# Shaping a Minibinder for an AtuA-like Ferredoxin-Fold Protein

The target was an AtuA-like ferredoxin-fold domain-containing protein from Bacillota, possibly a single domain of a longer chain.

Target sequence: MARVALRGYCQVRSGDKGDTLDLTVFAPNDGFYRALEEQLTPAAVLEHFRGLARGPAEVYPLPRVRGIKIVLRNALGGGGPASLRLDAQGKSLAAAMLRMTVEVPDEVLAATPFMRPPRAVLQAPGE

Its binding site lay across several β-strands and an adjoining loop. The starting design was a 63-residue minibinder with an N-terminal loop and three helices.

Starting sequence: GEPLDFDPDRPLTPKDAEAILEDLEELKKKSPEAASLFFPDEFAARIAAALPEDRLPAFRALQ

Predicted structure:
């Protein structure tokens, strides 16, 4: 088992309505998807977003597309004009999702290329 | 059966778009609100463009 951030392995799409944040995380393969499905629980997601969303967090599997849908209630604090706060923080919450970590079996990680390399010096695995 | 190769930077196949719709229809049974929140940007347009014509009404009903 190795602990990795989602950035570079998973894709995230985000949307919002009011103070509700909608995130969808897409896994690159079945093994990674099973790791996400097991570990992206409402409790784990809410803990990761502590201070940014009061919750609750809801988590729904999208198994045909290896996706995990996450709904975060009371996101972005809610203390000021919600549209101004959500516009400024919605993109940062999607980026925060990519910094979340999960444990992945070593054989799954070895079979998973790093898909979105950092801009600087990046060496693709096994290439 | 084969794993979907879901890359947001390439065109969706009709098979990919149908899989997305089927997952969203299952999600709607659990949470209609969560199913409607799936489409925050141009991604919904890409799904609609790839779906078979007879599936478009079901997809639009989610929004």
């Amino acid at each position: 088992m190795a602990r990795v951030a989602l950035r570079g392995y998973c894709q995230v799409r985000s949307g919002d309505k009011g103070d509700t944040l909608d995130l969808t995380v897409f896994a690159p393969n079945d093994g990674f998807y099973r790791a996400l499905e097991e570990q992206l629980t409402p409790a784990a997601v809410l803990e990761h977003f502590r201070g940014l969303a009061r919750g609750p967090a809801e988590v729904y599997p999208l198994p045909r597309v290896r996706g995990i849908k996450i709904v975060l209630r009371n996101a972005l604090g809610g203390g000021g004009p919600a549209s101004l706060r959500l516009d400024a923080q919605g993109k940062s919450l999607a980026a925060a999702m990519l910094r979340m970590t999960v444990e992945v079996p070593d054989e799954v990680l070895a079979a998973t290329p790093f898909m979105r390399p950092p801009r600087a010096v990046l060496q693709a695995p096994g290439e | 059966g084969e794993p979907l190769d879901f890359d947001p930077d390439r065109p969706l196949t009709p098979k990919d778009a149908e899989a997305i719709l089927e997952d969203l229809e299952e999600l709607k049974k659990k949470s209609p609100e969560a199913a409607s929140l799936f489409f925050p940007d141009e991604f919904a347009a890409r799904i609609a463009a790839a779906l078979p014509e007879d599936r478009l009404p079901a997809f639009r009903a989610l929004q």

Every structure and every effect on binding described here was computed, and none was measured.

In the starting model, binder helix 1 lay against target Y60, L62 and the loop from P63 to R66, which the binder's N-terminal loop also reached. Helix 2 crossed the target's strands near K17, D22, T24 and K69, and helix 3 passed near target R13. Each round applied one or more replacements to the template, meaning the best design so far.

## Helix 3 and helix 1

In round 1, the binder replacement F43E did not appreciably alter the predicted association relative to the template. The phenylalanine, in helix 3, had no consistent partner on the target. The glutamate only grazed target R13, forming no salt bridge despite their opposite charges. Binder F6 gained contacts with the same arginine to no evident benefit, and F43 was retained.

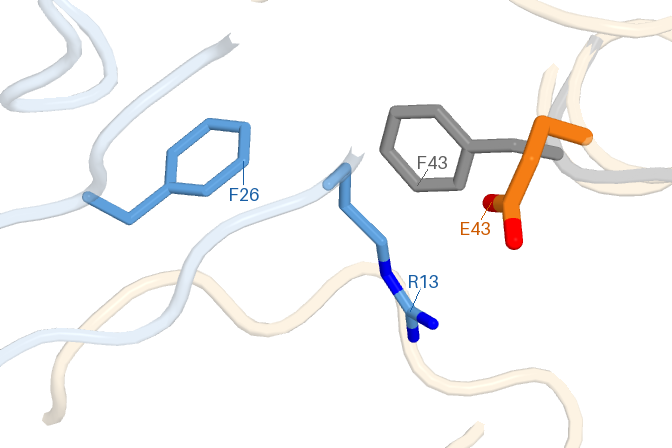
F43E near target R13 and F26, with the old side chain in gray, the new one in orange and target residues in blue. Dashes in these pictures mark polar contacts in a single prediction; only those that persist from model to model count as bonds in the text.

With I20W and D23W in round 2, the binder was predicted to grip the target far worse. In helix 1, I20 had rested on target V65, while D23 had hydrogen-bonded to the backbone of target R64 and V65 and formed a salt bridge with R64. The variant could not be placed reliably on the target. The bulky rings may have crowded the loop, but their effects could not be separated, and both were discarded.

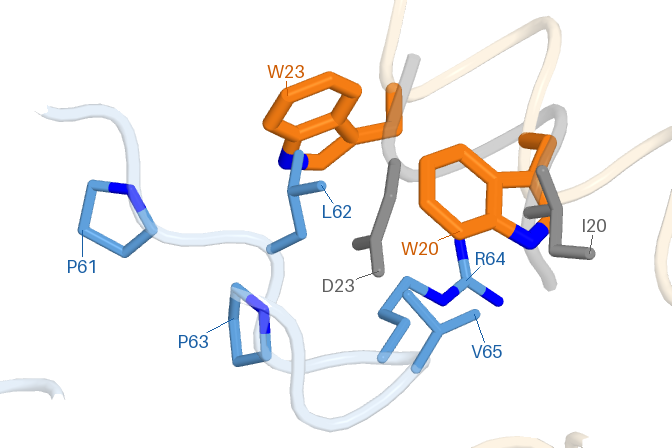
I20W and D23W beside the target segment from P61 to V65.

## Helix 2 and the target strands

Relative to the template, A34I and L37W in round 3 seemed to leave modelled complex formation unaffected. Binder A34 had touched target Y60, and isoleucine reached K69 and V71 as well. At binder position 37, tryptophan kept target K17 but exchanged D22 for T20. Binder L27 meanwhile lost target K69. The larger side chains apparently redistributed the packing without improving it, and neither was kept.

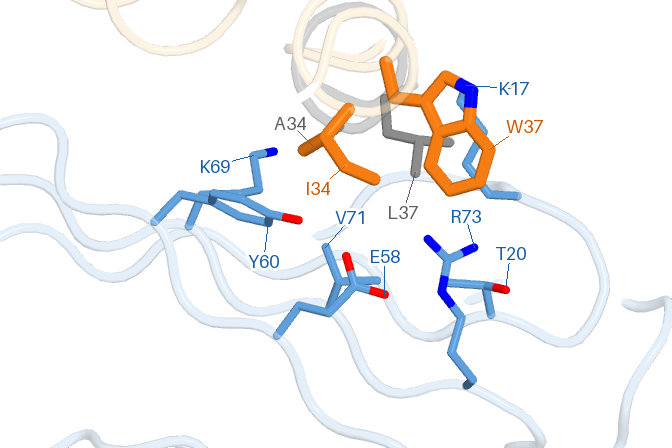
A34I and L37W among target K17, T20, Y60, K69 and V71.

With P40N in round 4, the binder's predicted hold on the target tightened. The proline had made no lasting contact, whereas asparagine hydrogen-bonded to the backbone of target S14. Farther away, binder P8 gained target R13 and F26, and binder F6 took over from L4 against target V65. Either the new hydrogen bond or relief from proline's backbone constraints could have been responsible. This variant became the template.

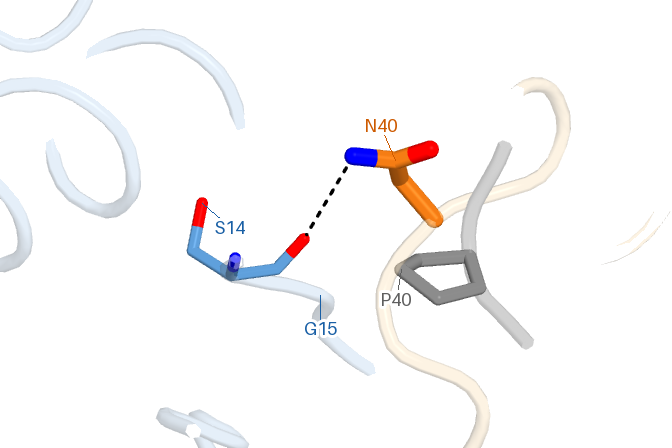
P40N beside target S14 and G15.

With F39P applied in round 5, predicted binding was reduced. Binder F39 had lain against target R13, T24 and F26 and shared a backbone hydrogen bond with target G15. Proline kept only the R13 contact. It has neither a broad aromatic face nor a backbone NH, so lost packing and an altered backbone were both plausible causes. F39 stayed.

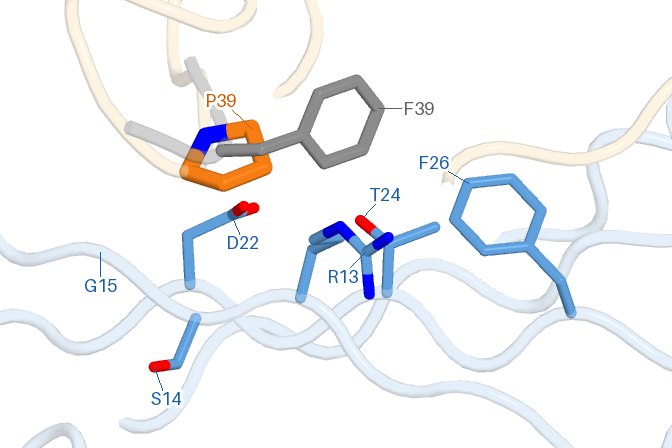
F39P with target R13, G15, T24 and F26.

## The N-terminal loop and helix 1

Upon the replacements D7Q and D23W in round 6, the modelled complex formed far less readily. Binder position 7 remained peripheral, brushing target Q11 before and P28 afterward. Binder W23 spread across target Y60, P61, L62 and K69 and hydrogen-bonded to the P61 backbone, but the aspartate's bonds to R64 and V65 were gone. That loss was the likelier cause, although the pairing prevented a firm assignment. The template was unchanged.

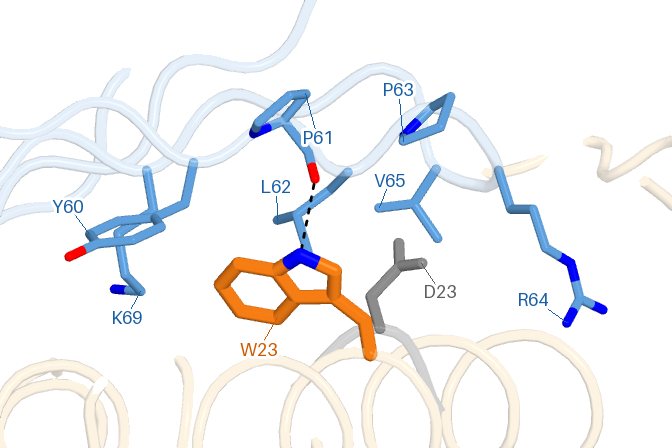
D23W with target residues Y60 through V65 and K69.

## Helix 2 near target K17

In round 7, L37M did not noticeably alter the computed association relative to the template. Like leucine, methionine contacted target D22 and V71, and its backbone still bonded to K69, but it touched T20 in place of K17. One medium-sized nonpolar side chain apparently served as well as the other, and L37 was retained.

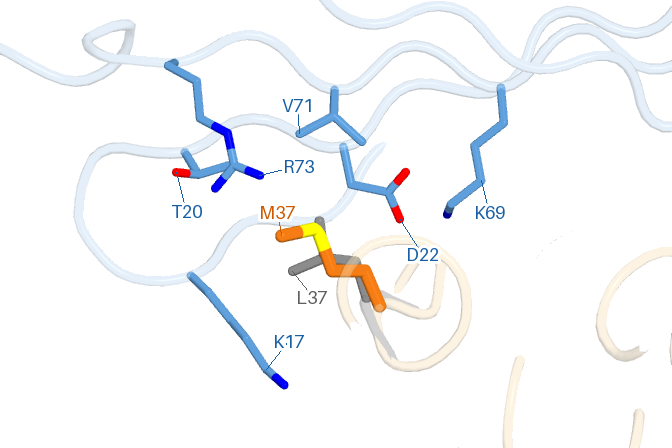
L37M among target K17, T20, D22, K69 and V71.

With N40V in round 8, the binder was expected to grip the target about as well as before. Valine gave up the hydrogen bond to target S14 and settled against G15 and K17, while binder D41 gained a salt bridge to target R13. The S14 bond therefore appeared dispensable, or at least replaceable by other contacts. The template kept N40.

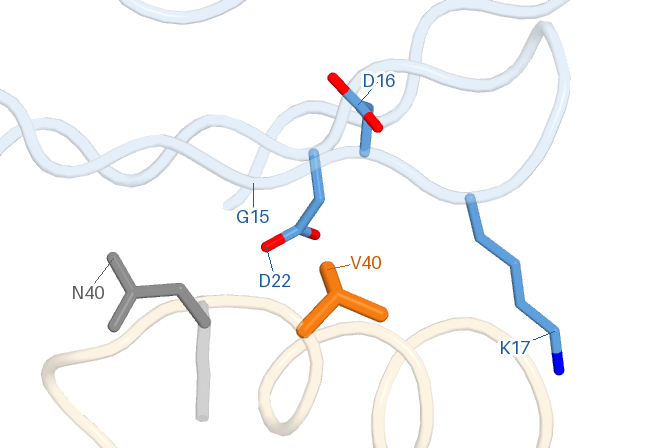
N40V near target G15, D16, K17 and D22, with the old binder superimposed on the new pose.

Relative to the template, N40Q in round 9 seemed to leave predicted complex formation unaffected. Glutamine also lost the bond to target S14 and lay along G15, D16 and K17. The binder shifted, rearranging the contacts of its N-terminal loop. N40 stayed, but the similar results for asparagine, valine and glutamine suggested that the gain in round 4 had come mainly from removing proline.

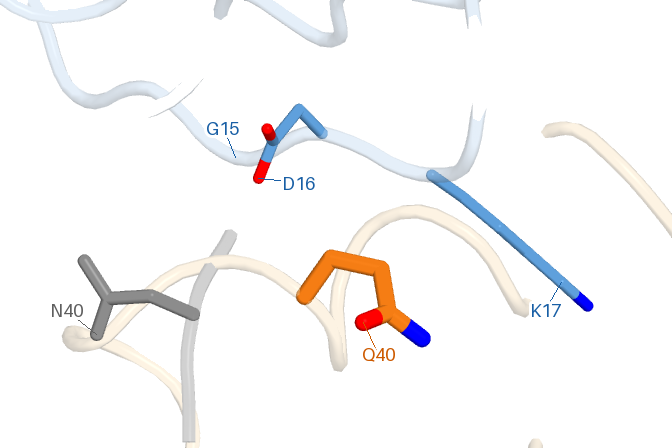
N40Q near target G15, D16 and K17, with the old binder superimposed on the new pose.

## Helix 1 and the target loop

With D23L in round 10, the binder's predicted hold loosened greatly. No dependable bound arrangement emerged. Leucine resembles aspartate in shape, but its side chain can neither accept hydrogen bonds from the target backbone nor pair with the charge of target R64. This isolated replacement pointed to polar chemistry as the requirement at binder position 23, and it was discarded.

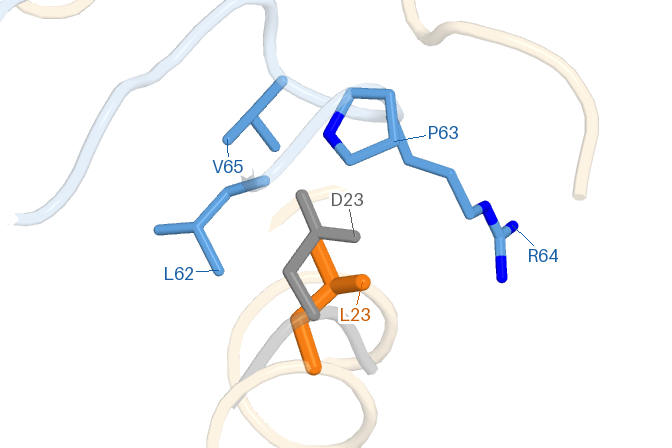
D23L beside target L62, P63, R64 and V65.

With D23E applied in round 11, computed binding was reduced. Glutamate preserved the packing against target L62, P63 and R64 and the hydrogen bond to the R64 backbone, but lost the bond to V65 and the salt bridge. Negative charge alone was evidently insufficient, probably because the extra methylene misplaced the carboxylate. D23 remained.

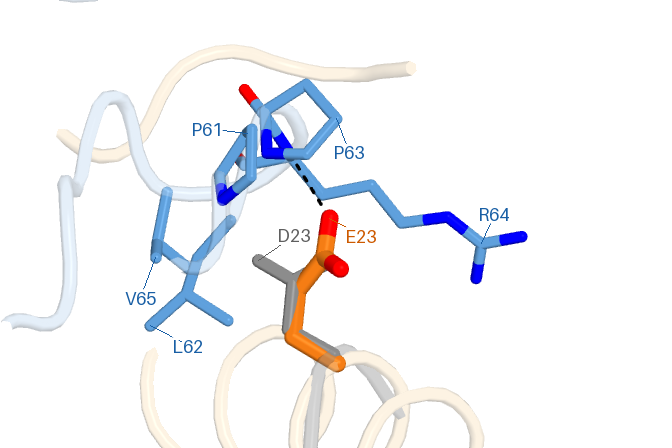
D23E beside target residues P61 through V65.

## Helix 2 near target F26 and Y60

Upon the replacement F39T in round 12, the complex was predicted to form less readily. Threonine made a backbone hydrogen bond to target D22 but kept none of the phenylalanine's contacts with R13, G15, T24 and F26. Threonine and proline are both smaller than phenylalanine and less suited to a helix, so packing or local structure could have explained both results. F39 was retained.

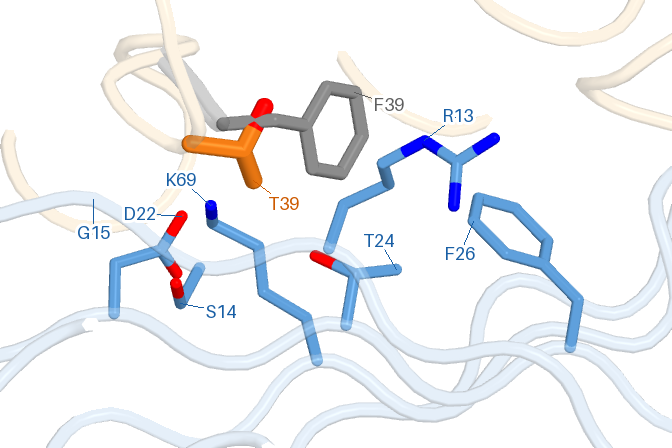
F39T with target R13, G15, D22, T24 and F26.

In round 13, A34I alone greatly weakened the predicted association relative to the template. Isoleucine touched target Y60, as alanine had, but binder L27 and L37 lost contacts with target K69, and binder F39 lost target F26. Other contacts were gained, and these shifts did not clearly explain so large a decline. The same replacement had been tolerated in round 3, alongside W37 and P40, so its effect seemed to depend on its neighbors. A34 stayed.

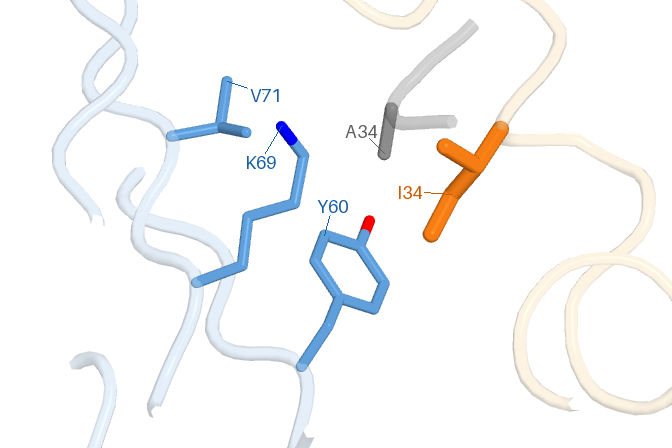
A34I near target Y60, K69 and V71.

## The N-terminal loop and the target loop

With L4V in round 14, the binder was predicted to grip the target better. In the template, L4 had engaged target R64 and R66 only through its backbone. Valine preserved those hydrogen bonds and added packing against target V65, while binder P3 and I20 regained target R66 and V65, respectively. A compact β-branched residue favors an extended backbone and may have seated this segment more closely. The variant, carrying L4V and P40N, became the template.

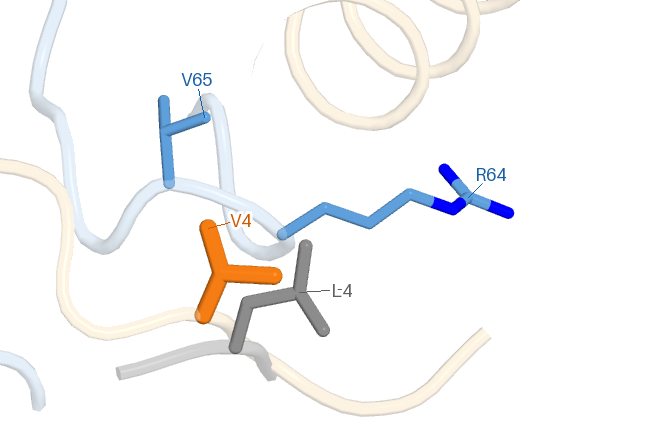
L4V beside target R64 and V65.

## The turn into helix 3

Relative to the template, D41S in round 15 seemed to leave modelled complex formation unaffected. The aspartate had no regular target partner, and serine only skimmed target S14 and G15. Binder F43 gained target F26, while binder F39 lost target R13 and G15 and binder L37 lost its bond to target K69. The replacement was not adopted.

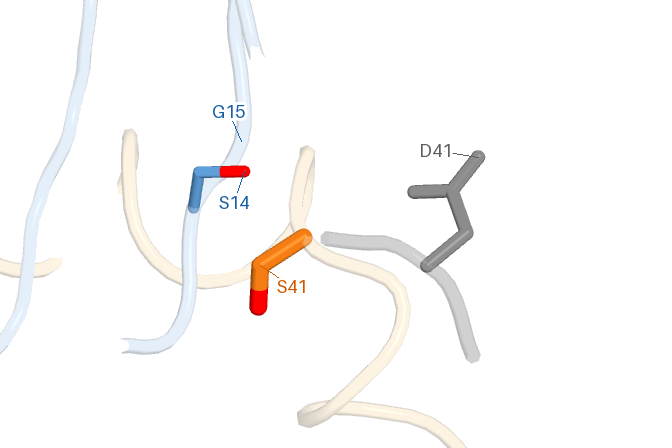
D41S near target S14 and G15, with the old binder superimposed on the new pose.

With D41S and F43L together in round 16, the binder's predicted hold tightened. Serine again made only glancing contact, but leucine nestled against target R13 and F26, where the template's phenylalanine had made no stable contact. Binder N40 also gained target G15 and D16, and binder K30 gained target Y60. Since D41S alone had been neutral, F43L probably made the difference, perhaps because leucine fitted this patch better than a rigid ring. Whether it needed the serine was not tested. Both replacements were kept.

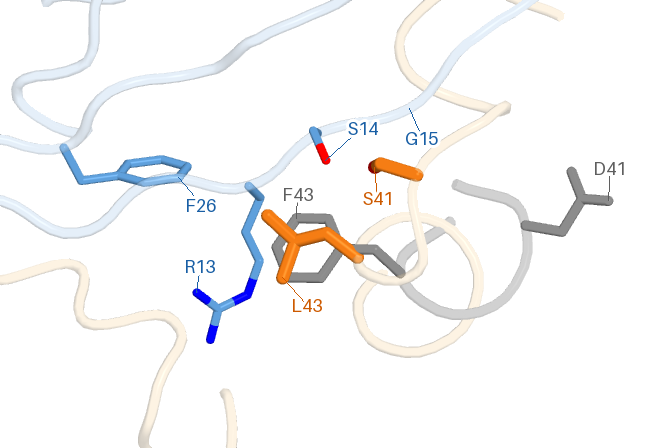
D41S and F43L with target R13, S14, G15 and F26.

## The whole interface

The best design carried L4V, P40N, D41S and F43L. Its interface was modelled with confidence, and its predicted binding was far better than that of the starting design.

Final sequence: GEPVDFDPDRPLTPKDAEAILEDLEELKKKSPEAASLFFNSELAARIAAALPEDRLPAFRALQ

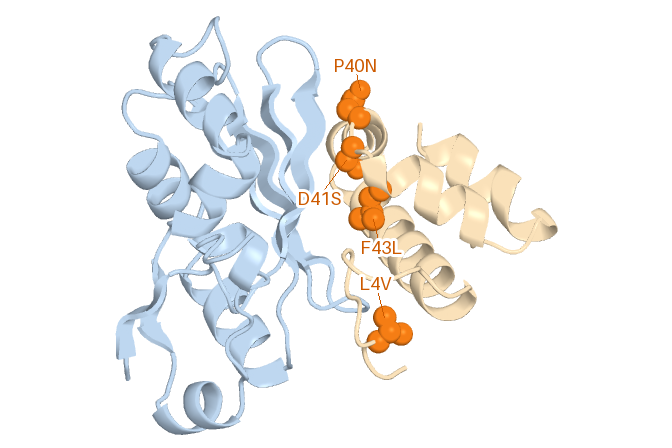
The final complex, with the target in pale blue, the binder in pale orange and the side chains that differ from the start as orange spheres.

The predictions most clearly favored aspartate at binder position 23, hydrogen-bonded to the backbone of target R64 and V65. Around the same loop, they favored valine at binder position 4, with binder F6 and I20 also covering target V65 and binder E22 pairing with target R64. Across the strands, they favored a small alanine at binder position 34 against target Y60, leucine or methionine at 37, and leucine at 43, accompanied by S41, against target R13 and F26.

Binder position 40 accepted asparagine, valine or glutamine. Phenylalanine was preferred at 39, although it had no steady target contact in the final model and may have served partly to support the binder's fold. The choices to avoid in the binder, according to the predictions, were proline at 39 or 40, threonine at 39, isoleucine introduced alone at 34, and every tested departure from D23, even to glutamate.